Interviewer: A phenylalanine, one of an adjacent pair in a loop, stands out in this site on an ecdysteroid-regulated protein from Nymphalidae butterflies.

The target is: MSCNVGPIVRGQASNGSLPINAYVVGCTEPPCSLPQNQDVVIRVVFKAPRILHDMKTKVVAFLGIAVNYPLGQNEVTCNFLTNADCPVLEGEIVEYSLRMFIEPFFPTVPVTIEFRVEDSDAVPVWCIRLPIVIVRPQ

The starting 68-residue minibinder is: NSVEEEIEEFDRQLEELLEELAAEDPEGARESRERWEEARRRASSPEDLARRLFGVPLAVLAELEAAQ

Co-folded model of the target and the binder:
């Protein structure tokens, strides 16, 4: 499934449910500049469209083609909810927050990053895309 | 799914991308293959390797775009 989104600051529609709000902390207008050697924090507030026992997060960078970002253990979405524990009930307002370190060996290039969350049956919960630019540290 | 599968996918992508890059920018392709090899040498764990490998296809893609 693919996402259809505009600037992350304004919140974006995606297949599945529409998140209430989605943003990069400190970024008001895309493309978001993400300095190497620093953490970036992504936050998404959504209304649970159904009971969600489990969820899996996938992150993909697009630059001509898709390159998966390896989340490792951070793919377990339920561990990154700030105001709830799984299972979350239909209609609950849930905040998802993920901290990612921008490695110094990542290239300084513009890319579009997609964050996608699916339930245990791979049914979409939400999906957002944001244009970013990896930049040198200040 | 597993970190080993992610590494295998990166390796597969890189073989394809570097073949394409070598046709347009042989020097860039050699530099990128060295970056690929360096990621393997420096990685301290499979998870660290996967993070290092993520950056290599992005760099190759940026060079392919510039070569056009």
């Amino acid at each position: 499934m693919s996402c259809n989104v505009g600037p992350i600051v304004r919140g974006q529609a995606s297949n599945g449910s529409l998140p209430i709000n989605a943003y990069v902390v400190g970024c008001t207008e895309p493309p978001c500049s993400l300095p190497q050697n620093q953490d970036v924090v992504i936050r998404v507030v959504f209304k649970a469209p159904r009971i969600l026992h489990d969820m899996k997060t996938k992150v993909v960078a697009f630059l001509g083609i898709a390159v998966n970002y390896p989340l490792g253990q951070n793919e377990v979405t339920c561990n990154f909810l700030t105001n709830a524990d799984c299972p979350v009930l239909e209609g609950e307002i849930v905040e998802y927050s993920l901290r990612m370190f921008i490695e110094p060996f990542f290239p300084t290039v513009p890319v579009t990053i997609e964050f996608r969350v699916e339930d245990s049956d791979a049914v979409p919960v939400w999906c957002i895309r944001l244009p970013i630019v990896i930049v040198r540290p200040q | 799914n597993s970190v080993e599968e992610e590494i295998e996918e990166f390796d597969r992508q890189l073989e394809e991308l570097l073949e394409e890059l070598a046709a347009e920018d042989p020097e860039g392709a050699r530099e990128s293959r060295e970056r690929w090899e360096e990621a393997r040498r420096r990685a301290s764990s499979p998870e660290d390797l996967a993070r290092r490998l993520f950056g290599v296809p992005l760099a190759v893609l940026a060079e392919l775009e510039a070569a056009q």

How do they meet?

Designer: Every structure and change in binding here is a prediction, not a measurement. That phenylalanine is target F106. Binder F54, on helix 3, touches it along with target A61, V67, N68, Y69 and P70. The binder's helix 1 runs beside the target stretch from I65 to P70.

Interviewer: Should the binder mutations Q13A/F54M be considered a downgrade from the start?

Designer: Yes, a large predicted downgrade. Alanine cannot make Q13's side-chain hydrogen bond to the backbone of target A66, and methionine replaces F54's ring with a flexible chain. No reliable bound arrangement emerges, so the two effects cannot be separated.

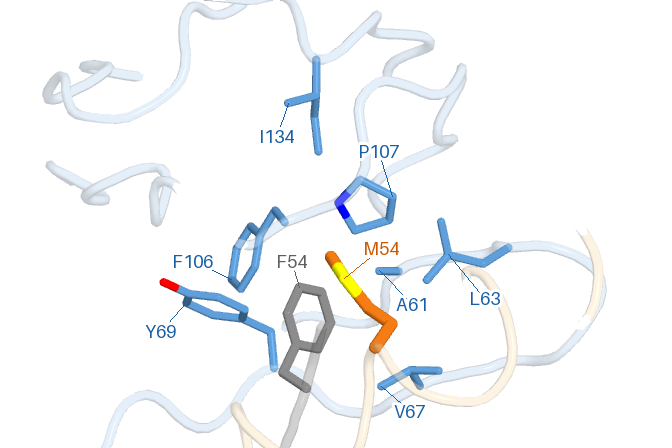
F54M near target V67, Y69 and F106, with the old side chain gray, the new one orange and target residues blue. Here and below, any dashes link polar atoms that lie close in one sampled model; the text goes by what most predictions agree on, which may be fewer bonds.

Interviewer: What happens to binding with P57V/L61R?

Designer: It is predicted to improve, and this becomes the working design. On helix 3, valine keeps proline's contact with target V67. Arginine lies against target L63 and I65, as leucine does, and adds a hydrogen bond to L63's backbone. Binder R51 also gains target F105. The new bond may help, as may removing a helical proline.

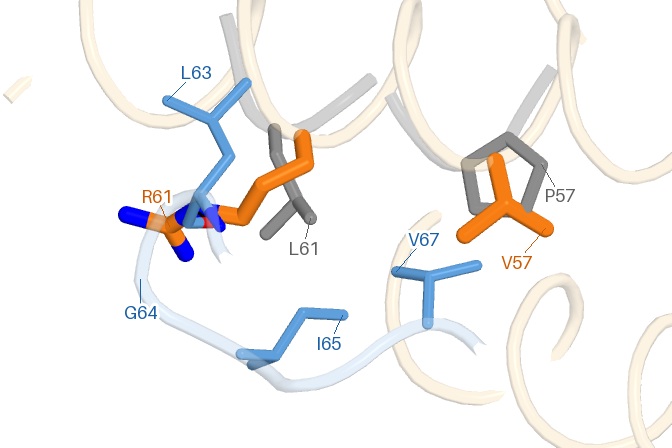
P57V/L61R beside target L63, G64, I65 and V67.

Interviewer: Does F54L/V57L gain or lose affinity against the working design?

Designer: It loses a great deal of predicted affinity. L57 still meets target V67, but L54 keeps only V67, Y69 and F106, giving up A61, N68 and P70. Binder F10, L17 and L58 lose contacts too. Leucine probably cannot cover the surface a flat ring does.

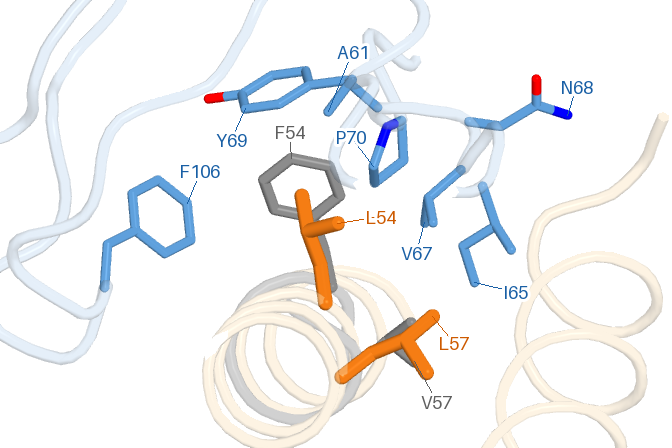
F54L/V57L with target V67, Y69, P70 and F106.

Interviewer: Would ordering Q13L/A50G give me a better binder?

Designer: No, an equivalent one by prediction, so the working design stays. On helix 1, L13 trades the hydrogen bond to target A66 for nonpolar contact with I65. On helix 3, G50 only grazes target P70, where alanine rests, and binder L58 loses target V67. Gains and losses may cancel.

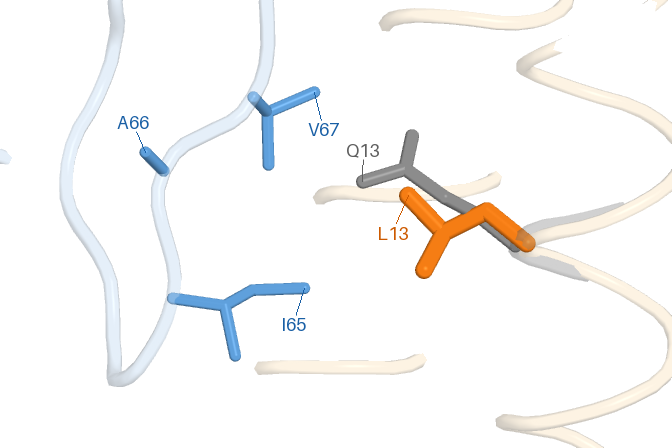
Q13L beside target I65, A66 and V67.

Interviewer: Is F54M/V57I a downgrade?

Designer: Yes, a steep one in the model. M54 retains target V67, Y69 and F106 but loses A61, N68 and P70, while I57 merely brushes I65 and V67. Binder E6 gains a hydrogen bond to target N68, yet it and binder F10 leave P70. Hydrophobic character alone seems insufficient at position 54.

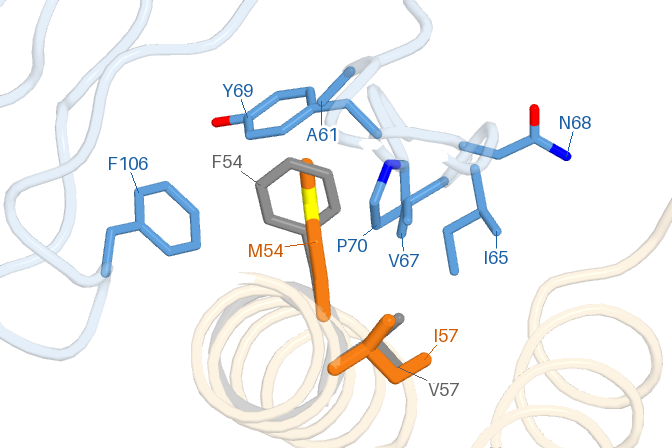
F54M/V57I with target I65, V67, Y69 and F106.

Interviewer: What happens if we go with E6K/A50R?

Designer: Predicted binding gets far weaker. Binder E6 and A50 both rest against target P70, whereas neither replacement holds a lasting contact, and the binder sits differently. Long, positively charged side chains may be hard to accommodate together around that proline.

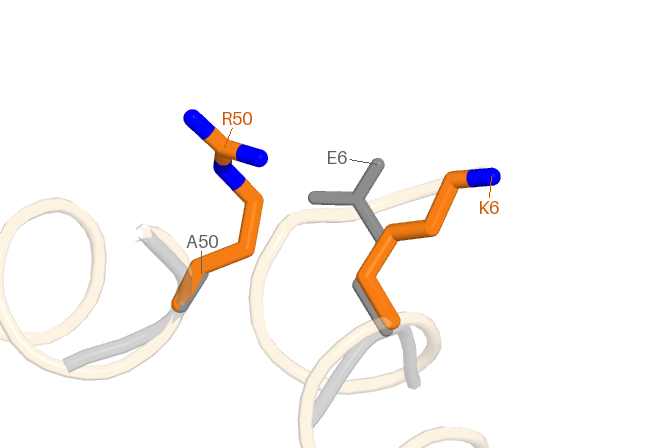
E6K/A50R, with the old binder laid onto the new pose.

Interviewer: Does Q13F/F54L gain or lose affinity?

Designer: It is expected to lose heavily. F13 gives up the hydrogen bond to target A66 without finding another partner, and L54 touches only target L63. The binder shifts, and helix 1 loses its contacts with target P70 and I65. Both candidates containing F54L fare badly, which casts suspicion on that mutation.

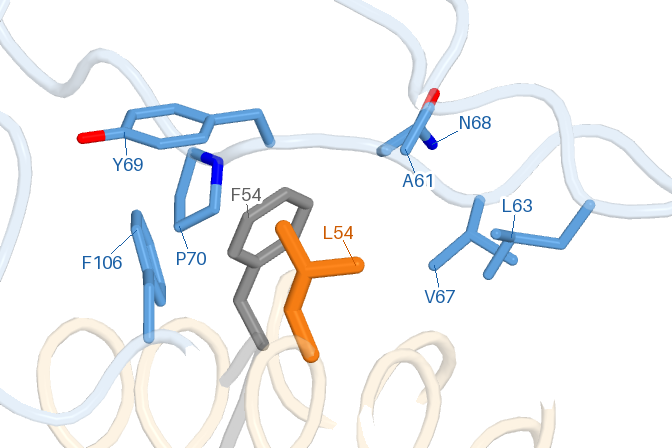
F54L with target L63, V67, Y69 and F106.

Interviewer: Would F10V/A59M be a better binder to order?

Designer: No, it is predicted to be much worse. On helix 1, the shorter V10 loses F10's contact with target P70. On helix 3, M59 meets target P107 just as alanine does. Binder E6 swaps P70 for a hydrogen bond to target N68, and binder L58 loses target V67. Either lost bulk at 10 or added bulk at 59 could be responsible.

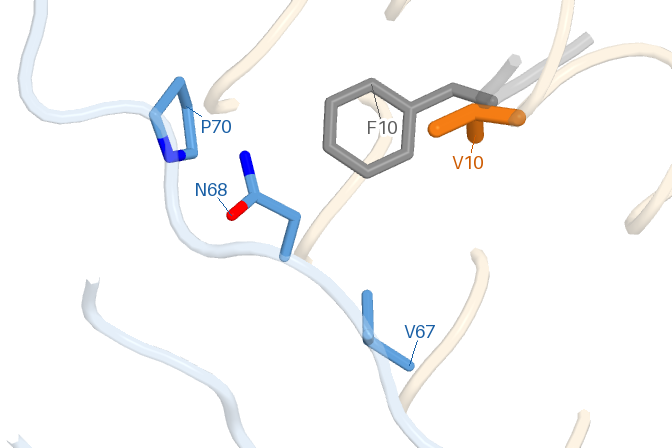
F10V beside target V67, N68 and P70.

Interviewer: Should I count R52E/F54W as a downgrade?

Designer: Yes, a severe computed downgrade. On helix 3, E52 loses arginine's contact with target F105, as does neighboring binder R51. W54 keeps only target F106. Tryptophan may be too large for the space phenylalanine occupies, though the charge reversal could also contribute.

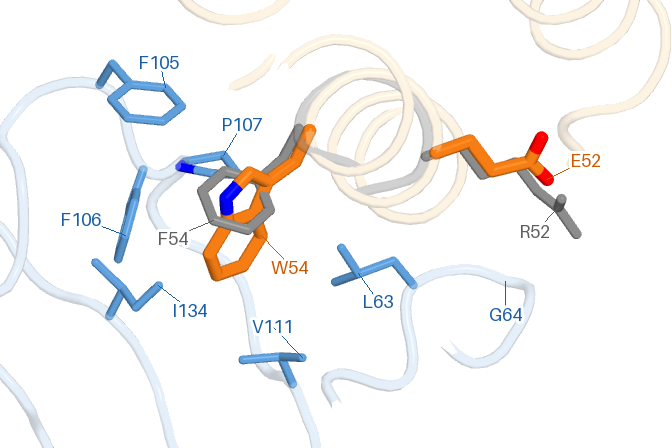
R52E/F54W near target F105, F106 and P107, with the old binder laid onto the new pose.

Interviewer: What does F54V/L58M do to binding?

Designer: It weakens sharply in the prediction. V54 reaches only target V67, Y69 and F106. One helical turn along, M58 keeps target P107 and exchanges V67 for L63 and F106, while binder E6 moves from target P70 to N68. These new contacts apparently cannot make up for the missing ring.

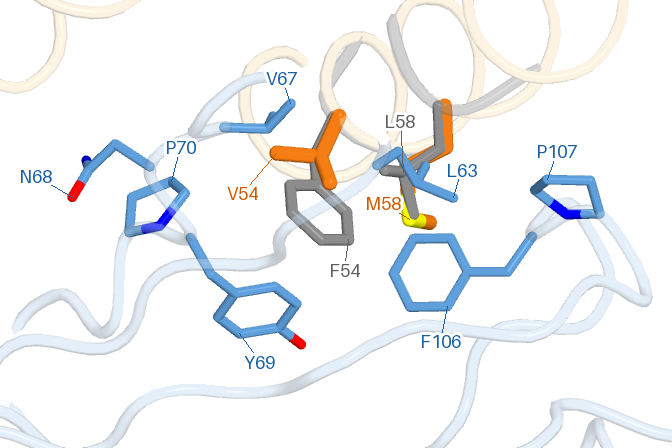
F54V/L58M with target L63, V67, Y69, F106 and P107.

Interviewer: Is affinity gained or lost with E6D/G55V?

Designer: Predicted affinity falls a long way, and no convincing complex forms. Aspartate shortens the side chain that reaches target P70. G55, on helix 3, skims target F105, F106 and P107, so a branched valine might crowd that loop, but there are no dependable new contacts to confirm it.

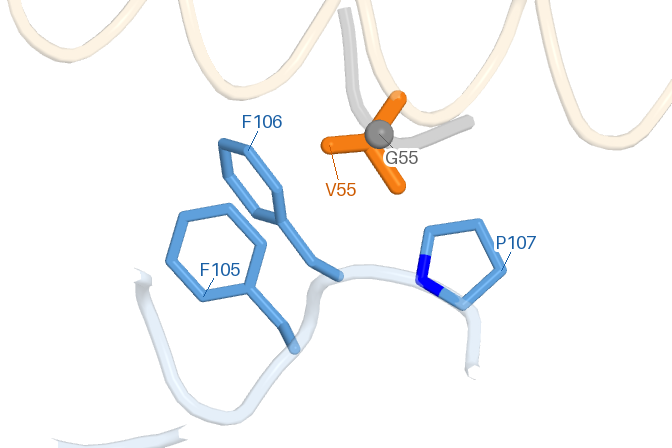
G55V beside target F105, F106 and P107.

Interviewer: Would ordering N1M/E6H give me a better binder?

Designer: Yes, a better one by prediction, and it becomes the working design. H6 lies against target N68 as well as P70. Nearby, binder E9 gains a hydrogen bond to N68, and binder F10 now touches it too. The terminal residue makes only glancing contact before and after, so the histidine ring is the likelier contributor, perhaps by seating helix 1 more snugly.

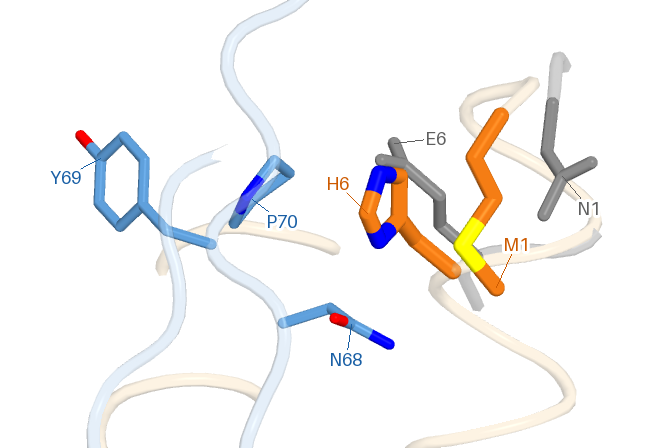
N1M/E6H with target N68, Y69 and P70.

Interviewer: Is H6E/V60I a downgrade from that working design?

Designer: Yes, a predicted downgrade. E6 keeps target P70, but binder positions 6, 9 and 10 all lose target N68, and F10 also loses target V67. Binder A62 and E65 pick up target V109 and L63, respectively. Neither residue at 60, on helix 3, engages the target steadily, which again suggests that H6 matters.

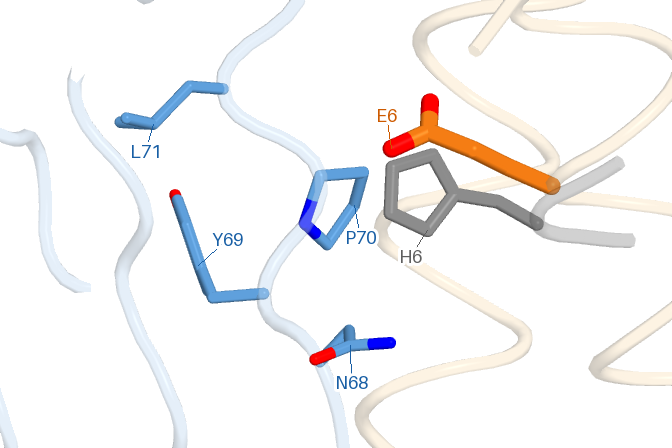
H6E beside target N68, Y69, P70 and L71.

Interviewer: What happens if we choose F10A/R61L?

Designer: Modelled binding is roughly unchanged, and the working design stays. A10 gives up target V67, N68 and P70. L61 keeps target L63 and I65 without the backbone hydrogen bond. Binder L17 and L58 also shed contacts, while M1 settles against target N68. The contacts do not explain why so much loss costs so little.

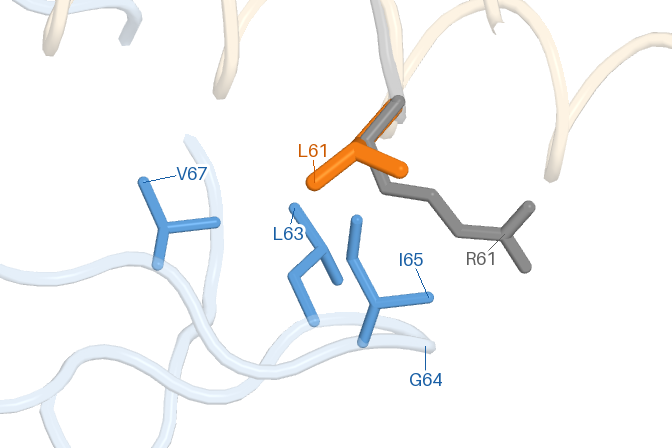
R61L beside target L63, G64, I65 and V67.

Interviewer: Does R51V/F54W gain or lose affinity?

Designer: It loses much of its computed affinity, with no trustworthy placement on the target. On helix 3, valine cannot reproduce R51's salt bridge to target E103 and has less reach toward F105. Tryptophan again enlarges the ring at 54. Either mutation could disrupt the fit.

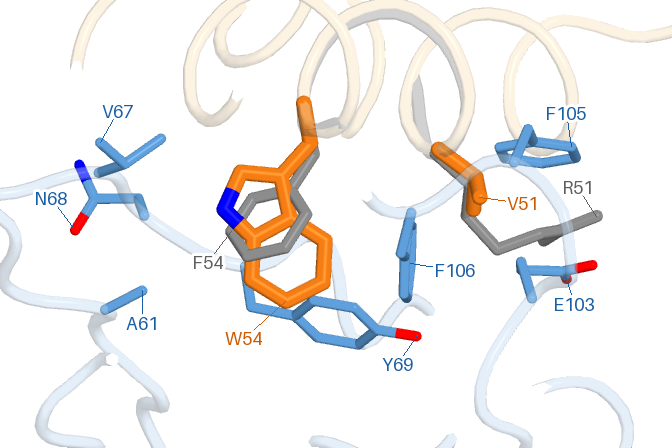
R51V/F54W near target Y69, E103, F105 and F106, with the candidate laid onto the earlier design's pose.

Interviewer: Would I get a better binder from A50S/F54E?

Designer: No, a far worse one is expected. The binder adopts another position, S50 loses target P70, and E54 leaves phenylalanine's partners for target N83. Burying a carboxylate among largely nonpolar side chains is costly, which may explain the move.

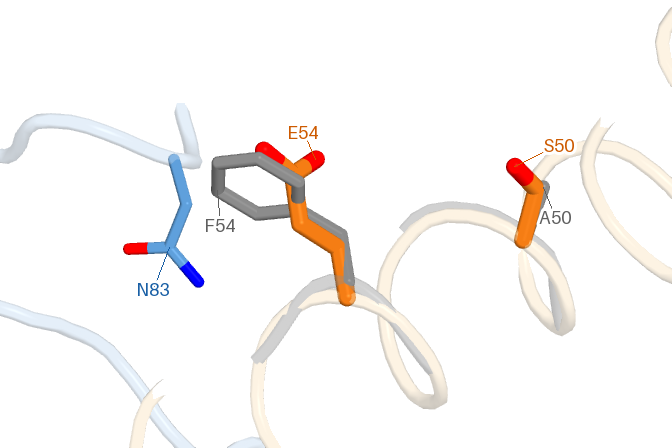
A50S/F54E and target N83, with the old binder laid onto the new pose.

Interviewer: Should M1Q/R51K be considered a downgrade?

Designer: No, essentially a lateral move in predicted binding, and it is not carried forward. K51 preserves arginine's salt bridge to target E103 and its contact with F105, so either long, positive side chain seems to serve. Q1, like methionine, only brushes the target.

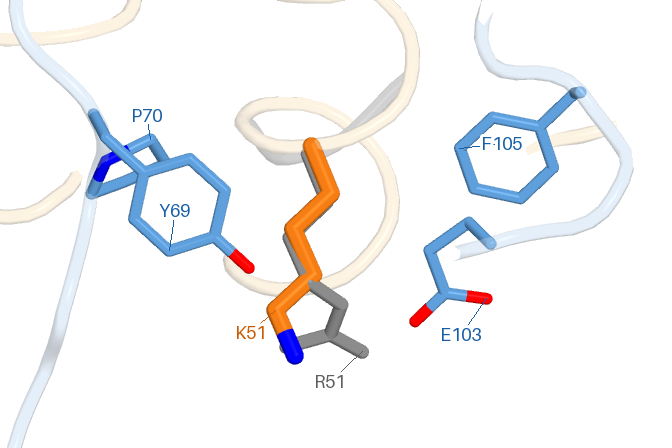
R51K with target Y69, P70, E103 and F105.

Interviewer: Which design comes out best overall?

Designer: The one carrying N1M/E6H/P57V/L61R. It is predicted to bind far better than the start, with a confidently modelled interface.

Its sequence is: MSVEEHIEEFDRQLEELLEELAAEDPEGARESRERWEEARRRASSPEDLARRLFGVVLAVRAELEAAQ

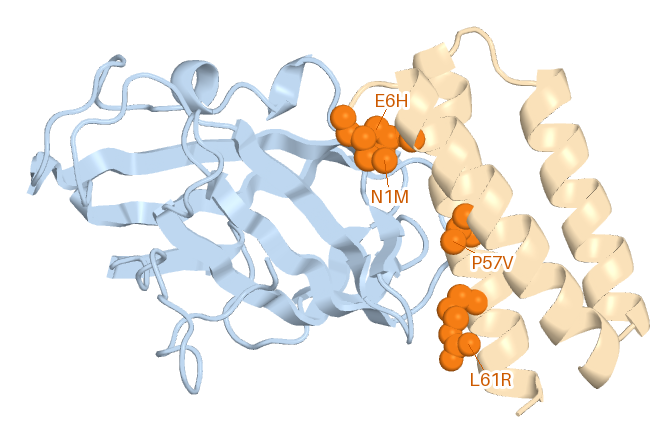
The whole final complex, with the target pale blue, the binder pale orange and side chains that differ from the start as orange spheres.

Interviewer: So what does this target want from a binder?

Designer: The predictions favor phenylalanine at binder position 54, spanning target A61, V67 through P70, and F106. Every candidate replacing it, whether with an aliphatic, larger aromatic or charged residue, fares far worse, although each carries a second mutation.

Around that ring, they favor nonpolar binder residues at 57 and 58 against target V67 and P107, arginine or lysine at 51 facing target E103, and histidine at 6 against target N68 and P70. Valine at 57 and arginine at 61 help as a pair. Binder F10, Q13 and R61 look more negotiable, since each is replaced in a candidate that holds level.

The predictions argue against pairing long positive side chains at binder 6 and 50. More tentatively, because these mutations never appear alone, they favor keeping G55 and A59 small beside the target's F105 to P107 loop, and avoiding an acidic residue at 52.